The target was 2-aminomuconate deaminase from Mycobacteriaceae.

Target sequence: MTISYSSPEVGYLDQTAFKKLGFTQNVWAGDTLYLSGIAPFTGGDPEFVVEGIGSMKEQAAFILDILLKLLEAEGLTYSNLVALTVYVTSSEEFFGVAPLLVEAFGDRAPTQTLVGVSELAHPEQRIEITAIAVRG

Starting antibody Fv: VH: QVQLVESGGGVVQPGRSLRLSCAASGFTFSDYGMHWVRQAPGKGLEWVAVILLESINKYSVDSVKGRFTISRDNSKNTLFLQMNSLRAEDTAVYYCAKSGTLYRTTGSMDVWGQGTTVTVSS VL: QSVLTQPPSVSAAPGQKVTISCSGSSSNIGRLYVSWYQQLPGTAPKLLIYDNNKRASGIPDRFSGSKSGTSTTLGITGLQTGDEADYYCGTRDLSTRLLVFGGGTKLTVL

Modelled complex:
């Protein structure tokens, strides 16, 4: 089984931010792709720019755009997703956001776990999504 | 079919106000960021403002800050540009544009309207 | 003064190839995706290229985009007289959060 590591440049975090924080965005284990949790951020060296402040919907839209770009960097699309975990600071606010996921995934939606949390990596962050994909 | 139609342009004197509208159809308007881009006669494109999916996050070029306000009414599929304290240099064709070729945040502008003309002169 | 620098004009004969360059900085082209727009005389702009090198729907494969470092290039092969237009690069700038266009390049097909 081959393991490979990449953090594709897709307009998300700075390459130096991955080194500084000590994680990799995309990791293949055989035919399974593991993605680090995607937050509504850009930059990160020296500072994160938080996208969509005040709106979980805008943060989710950003995360879905980055997720697609990370998948496309590996030759995949949303239809290769098999599992999502969605971390939110408000489950009630998330129900207004869920239609974005429905439109993105259509008939090939991955599994989904929704987890309410008291805080995420930044005070202005309302949502984070981690994902697993497979080759098609 | 995705369509954007601007209106509200006209000839006005300096210091006056205009409100531009952009009627959107053929897509889920509330899922996309929306832009105003202008083009003065014989000049290039100038990005003016963007409003993200809700009315919370808005950005505009420095030359219009404090004078122009971008807004949207998602229930009516309409984008607006309120233009106050108009100056001669604001004379341009104003285009409405939709964010994204696949998804919902700022980046590329994949559908454009035909534009509405604003002329500011004495 | 545009943050993104394009040549003001380029020209070539029908059937030939041209490239149009666009230079920016590490806060925009160097880190973020670039788009290219075509504006035919008297019309609204149209998206040609997004995400550095992907063609918009309905755009023929003789249009191409590429990016290297802080610069991007639009390539057009098999030039046709209908390609005579103004061409603009565009991107987001992280430091300002604003969108910016290049100054535009007039393509003349002779």
């Amino acid at each position: 089984m081959t393991i490979s590591y990449s953090s594709p440049e897709v307009g998300y975090l700075d390459q130096t931010a991955f080194k500084k924080l000590g994680f990799t965005q995309n990791v293949w284990a055989g035919d399974t792709l593991y993605l680090s949790g995607i937050a509504p951020f850009t930059g990160g060296d020296p500072e994160f720019v938080v996208e969509g402040i005040g709106s979980m919907k805008e943060q989710a839209a950003f995360i879905l755009d980055i997720l697609l770009k990370l998948l496309e960097a590996e030759g995949l699309t949303y239809s290769n997703l098999v599992a999502l975990t969605v971390y939110v600071t408000s489950s009630e606010e998330f129900f207004g956001v869920a239609p974005l996921l429905v439109e993105a995934f259509g008939d090939r939606a991955p599994t989904q776990t929704l987890v309410g949390v008291s805080e995420l990596a930044h005070p202005e962050q309302r949502i984070e999504i981690t994902a697993i994909a497979v080759r098609g | 079919q995705v369509q954007l139609v601007e209106s509200g342009g006209g000839v006005v004197q300096p210091g006056r106000s205009l409100r531009l509208s952009c009627a959107a159809s053929g897509f889920t308007f509330s899922d996309y960021g929306m832009h105003w881009v202008r083009q003065a006669p014989g000049k290039g494109l100038e990005w003016v403002a963007v409003i993200l999916l809700e009315s919370i996050n808005k950005y505009s070029v420095d030359s219009v800050k404090g004078r122009f306000t971008i807004s949207r009414d998602n229930s009516k599929n309409t984008l607006f540009l309120q233009m106050n304290s108009l100056r001669a240099e604001d004379t341009a064709v104003y285009y409405c544009a939709k964010s994204g070729t696949l998804y919902r945040t700022t980046g590329s502008m994949d559908v454009w309207g035909q534009g509405t003309t604003v002329t500011v002169s004495s | 003064q545009s943050v993104l620098t394009q040549p003001p004009s380029v020209s070539a004969a029908p059937g030939q190839k041209v490239t149009i360059s666009c230079s920016g900085s590490s806060s925009n082209i160097g880190r973020l995706y670039v788009s290219w727009y075509q504006q035919l005389p008297g019309t609204a702009p149209k998206l040609l290229i997004y995400d550095n090198n992907k063609r918009a729907s309905g755009i023929p494969d003789r249009f191409s985009g590429s990016k290297s470092g802080t610069s991007t290039t639009l390539g057009i092969t098999g030039l046709q007289t209908g390609d005579e237009a103004d061409y603009y690069c565009g991107t987001r700038d992280l430091s300002t959060r604003l969108l910016v266009f290049g100054g535009g390049t007039k393509l003349t097909v002779l």

All structures and binding outcomes described here were predicted by computation, and none was measured in an experiment.

## Mutant 1: H:D31N

The H:D31N replacement in CDR-H1 was predicted to enhance affinity. (Each chain is numbered sequentially; H: and L: mark the antibody's heavy and light chains, and target residues have no prefix.) The aspartate had formed a salt bridge with K57 but sat near the similarly charged E103. Asparagine hydrogen-bonded to both and rested against L100, while H:Y32 gained contact with E103 and H:L53 with L100. A neutral amide probably suited this mixed-charge patch better than an acid. This mutant became the current lead.

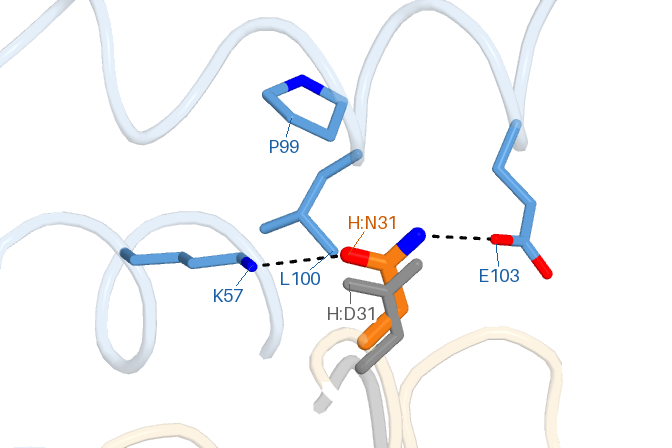
H:D31N near K57, P99, L100 and E103, with the old side chain gray, the new one orange and target residues blue. Each close-up shows one of several predicted models, with close polar atoms joined by dashes; a bond that most other predictions lack is treated as absent in the text.

## Mutant 2: H:T101S

Under H:T101S, the modelled interface became neither stronger nor weaker. This CDR-H3 threonine had only grazed D65. Serine formed a hydrogen bond to it, but with no evident benefit, so threonine stayed.

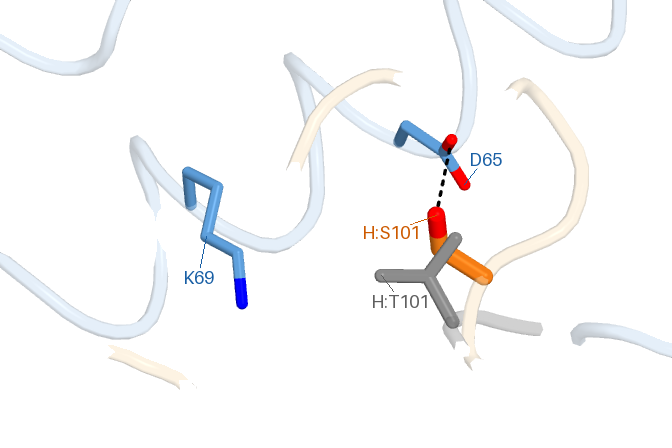
H:T101S near target residues D65 and K69.

## Mutant 3: H:L53F/L:R97W

The predicted change in binding for H:L53F/L:R97W was a large decrease. In CDR-H2, phenylalanine kept the leucine's contacts with K57, E58 and A61 but lost L100. In CDR-L3, tryptophan traded a salt bridge with E51 for contact with V49. The backbone hydrogen bond between H:Y103 and D65 also disappeared. Either replacement could have been responsible, and neither was kept.

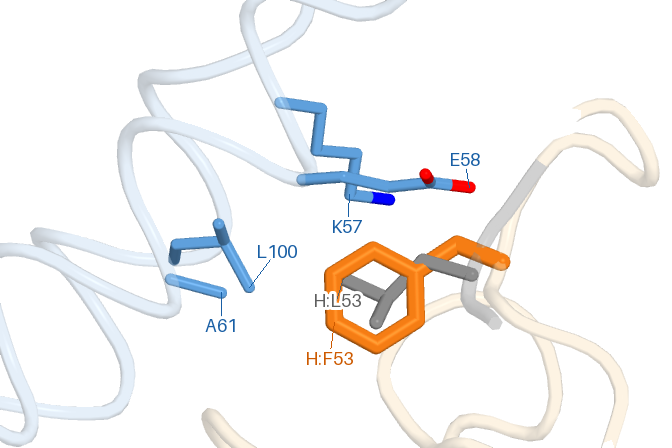
H:L53F among target residues K57, E58, A61 and L100.

## Mutant 4: H:N31F

The expected effect of H:N31F was weaker binding. Phenylalanine lay against P99, L100 and E103 but could not make the amide's hydrogen bonds to K57 and E103, and some neighbouring packing was lost. Nonpolar surface apparently did not repay those bonds, so asparagine stayed.

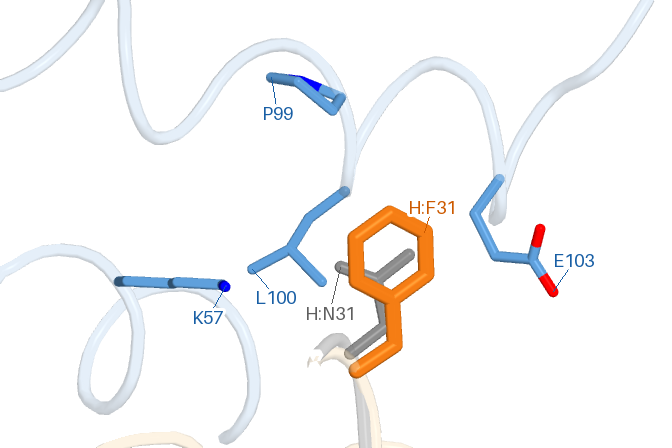
H:N31F beside target residues K57, P99, L100 and E103.

## Mutant 5: H:Y103K

Introducing H:Y103K gave much looser predicted binding. The CDR-H3 tyrosine had rested against A61 and made a backbone hydrogen bond to D65. Lysine touched A61, L64 and D65, but lost that bond and formed no salt bridge. The ring may have held the loop in place better than a flexible cation, and it was retained.

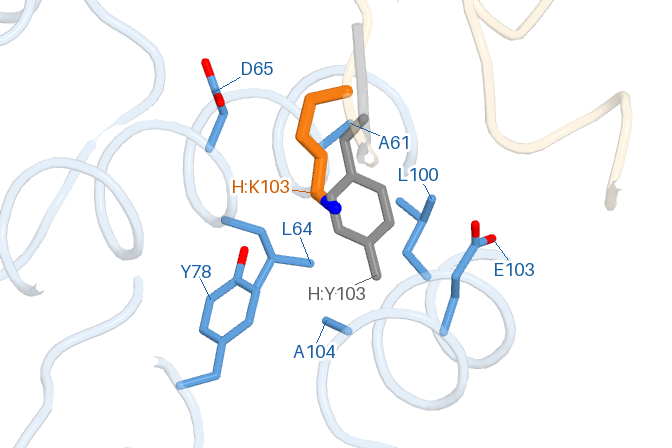
H:Y103K with target residues including A61, L64 and D65.

## Mutant 6: H:T105K/L:D51S

The H:T105K/L:D51S pair was predicted to reduce affinity sharply. In CDR-H3, lysine exchanged the threonine's hydrogen bond to D65 for a salt bridge with E51, and H:Y103 lost its backbone bond to D65. In CDR-L2, serine removed an acid from beside E72 but gave up the salt bridge with K69. The lost bonds plausibly outweighed the gains, though the two replacements were not separated. Both were dropped.

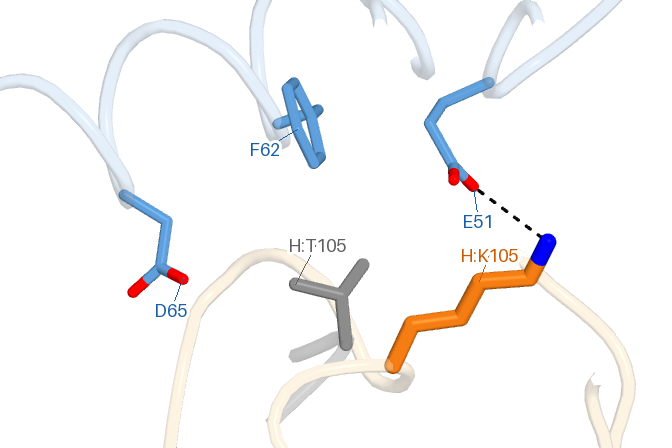
H:T105K near target residues E51, F62 and D65.

## Mutant 7: H:L102F

Under H:L102F, the modelled interface became much stronger. Leucine at this CDR-H3 position had only brushed D65 and E103. Phenylalanine settled against A61, L64, L100, E103 and A104 and made a backbone hydrogen bond to D65. In CDR-H2, H:S55, H:I56 and H:N57 gained backbone hydrogen bonds to E58, although H:L53 lost its packing there. The larger ring probably filled a mostly nonpolar hollow between target helices and helped seat the neighbouring loop. This mutant became the current lead.

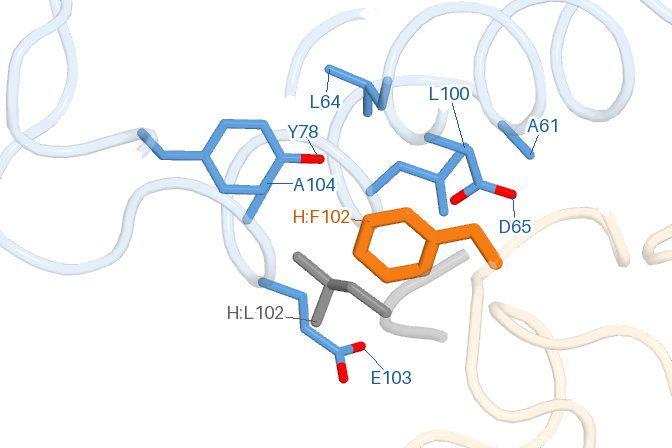
H:L102F among target residues A61, L64, D65, L100, E103 and A104, with the previous binder overlaid on the new pose.

## Mutant 8: H:N31D/H:Y59S

For H:N31D/H:Y59S, the computed change in binding was a steep decrease. Aspartate regained the K57 salt bridge but lost the amide's hydrogen bonds, including one to the P99 backbone, and again put negative charge beside E103. In CDR-H2, serine lost the tyrosine's faint contact with E51. Mutant 1 suggested that the aspartate contributed, but the serine's share remained unknown. The current lead stood.

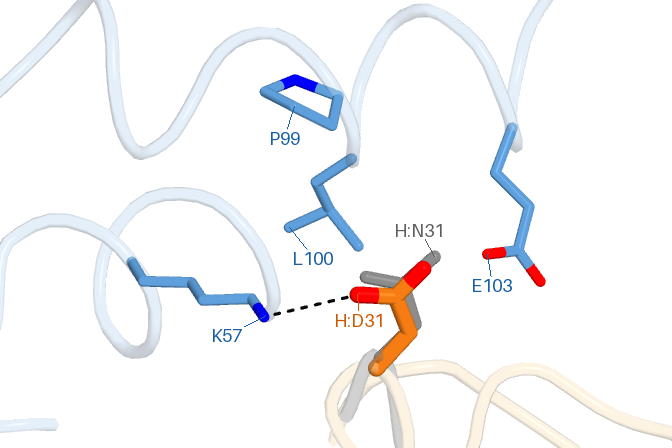
H:N31D beside target residues K57, P99, L100 and E103.

## Mutant 9: H:L52Y/H:L53W

The expected effect of H:L52Y/H:L53W was far weaker binding. H:L52 had lain against E58, and H:L53 against K57, A61 and L100. The mutant could not be placed reliably on the target, so its contacts offered no explanation. Crowding by adjacent large rings was one possibility, and both leucines stayed.

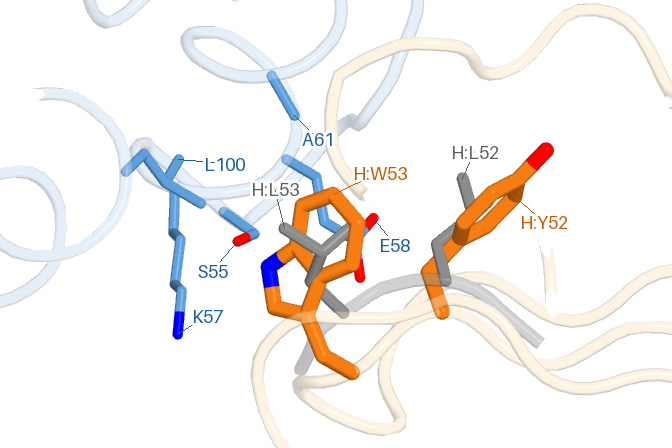
H:L52Y/H:L53W with target residues S55, K57, E58, A61 and L100.

## Mutant 10: L:L32G

Introducing L:L32G left predicted binding steady. The CDR-L1 leucine had only skimmed G11, and glycine made no lasting contact, suggesting that this side chain contributed little. The current lead was unchanged.

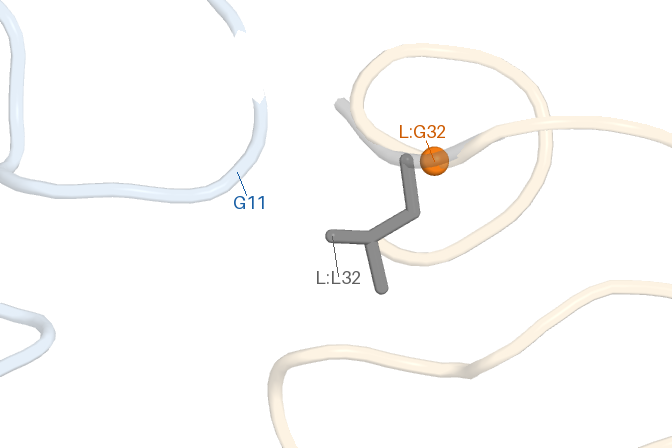
L:L32G near target residue G11.

## Mutant 11: H:I56T

The H:I56T replacement was neutral for predicted affinity. Like isoleucine, threonine lay against G54 and S55 and bonded to E58 through its backbone. Either branched side chain seemed able to support this part of CDR-H2, and isoleucine stayed.

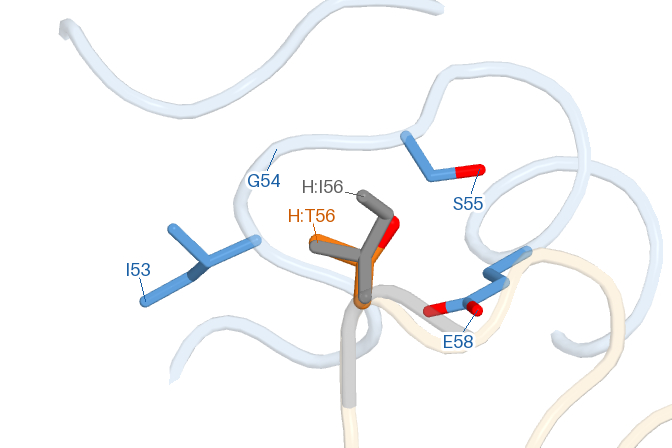
H:I56T beside target residues I53, G54, S55 and E58.

## Mutant 12: H:L53K

Under H:L53K, the modelled interface became much weaker. No dependable bound arrangement emerged, so the lysine's contacts were unknown. Leucine had sat against K57, A61 and L100, where a positive charge might have been both repelled and poorly solvated. The replacement was dropped.

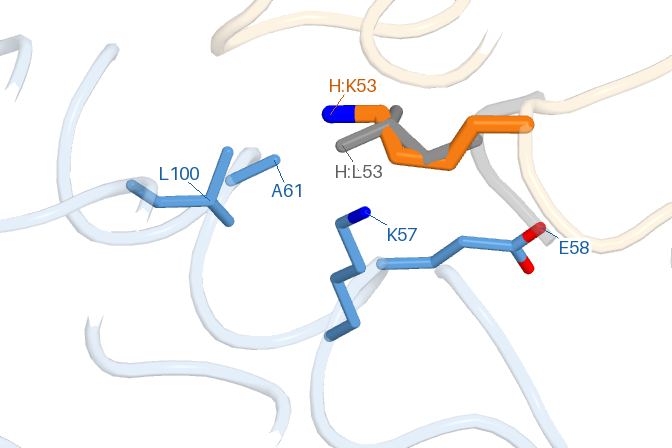
H:L53K with target residues K57, E58, A61 and L100.

## Mutant 13: H:F102H

The predicted change in binding for H:F102H was a decrease. Histidine kept A61, L100 and the backbone bond to D65, but lost L64, E103 and A104. The backbone bonds from H:S55, H:I56 and H:N57 to E58 also vanished. Like leucine, the smaller, more polar ring seemed to fill the hollow incompletely, so phenylalanine stayed.

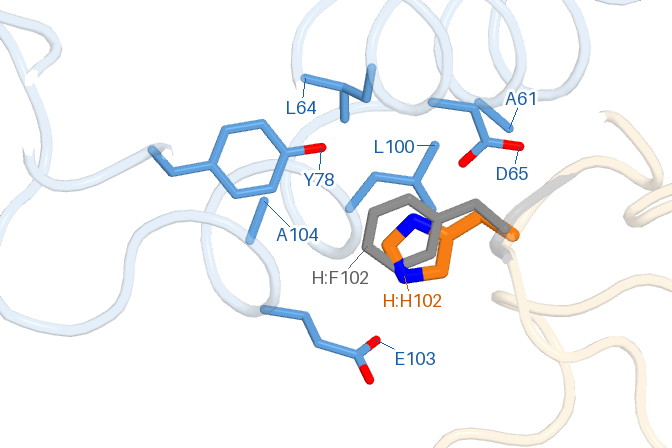
H:F102H among target residues A61, L64, D65, L100, E103 and A104.

## Mutant 14: H:L53M

H:L53M was expected to leave binding about the same. Methionine kept K57 and A61 and lay against E58, as H:E54 now did too, but it lost L100 and the backbone bond to E58. Another uncharged, flexible side chain of similar size was apparently tolerated. The current lead kept its leucine.

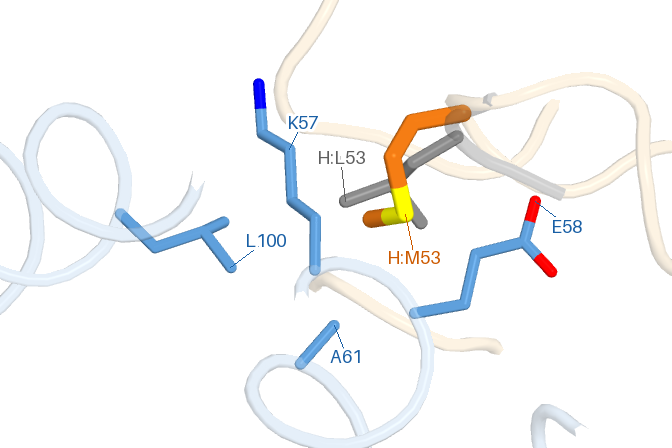
H:L53M among target residues K57, E58, A61 and L100.

## Mutant 15: H:S55G/H:R104Y

Introducing H:S55G/H:R104Y gave tighter predicted binding. Glycine kept the serine's backbone bond to E58, and in CDR-H3 tyrosine only grazed D65, as arginine had. Elsewhere, L:R92 gained a salt bridge with E51 and H:L53 lost its backbone bond to E58. These contacts did not clearly explain the gain. Glycine may have eased the CDR-H2 turn, but neither replacement was tested alone. Both were carried forward.

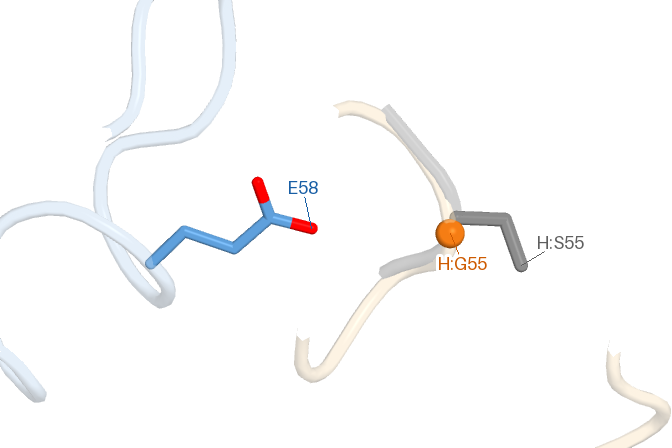
H:S55G beside target residue E58.

## What the predictions favored

The best design overall carried H:D31N/H:S55G/H:L102F/H:R104Y. Its interface was modelled with confidence, and its predicted binding was far better than that of the starting antibody.

Final sequence: VH: QVQLVESGGGVVQPGRSLRLSCAASGFTFSNYGMHWVRQAPGKGLEWVAVILLEGINKYSVDSVKGRFTISRDNSKNTLFLQMNSLRAEDTAVYYCAKSGTFYYTTGSMDVWGQGTTVTVSS VL: QSVLTQPPSVSAAPGQKVTISCSGSSSNIGRLYVSWYQQLPGTAPKLLIYDNNKRASGIPDRFSGSKSGTSTTLGITGLQTGDEADYYCGTRDLSTRLLVFGGGTKLTVL

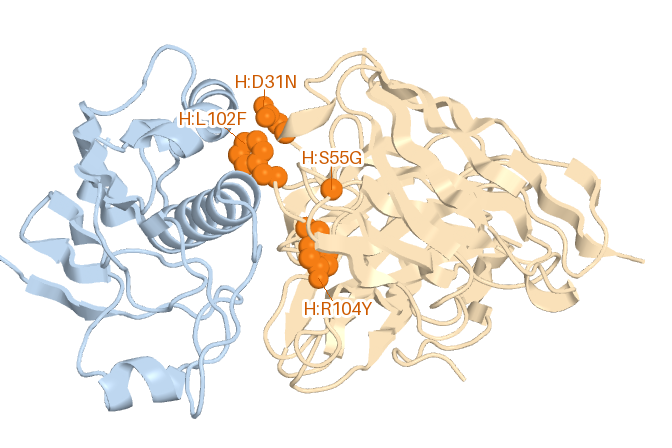
The whole final complex, with the target pale blue, the binder pale orange and side chains that differ from the start shown as orange spheres.

The predictions favored a large nonpolar ring at H:102, against A61, L64, L100 and A104, and a neutral amide at H:31, between K57 and E103. They preferred leucine or methionine at H:53, and tyrosine over lysine at H:103. Glycine at H:55 and tyrosine at H:104 were favored as a pair.

Around these positions, the CDR-H2 backbone held E58, and the small hydroxyl-bearing H:T101 and H:T105 bonded to D65. The light chain supplied salt bridges from L:R31 to E9 and D14, L:D51 to K69, L:K54 to E72, and L:R92 and L:R97 to E51. Smaller side chains were tolerated at L:32, H:56 and H:101.

The predictions argued against aspartate or phenylalanine at H:31, lysine at H:53 or H:103, and leucine or histidine at H:102. Aromatic residues at H:52 and H:53, lysine at H:105, and loss of the L:D51 or L:R97 salt bridge also looked risky, although each was tested only alongside another replacement.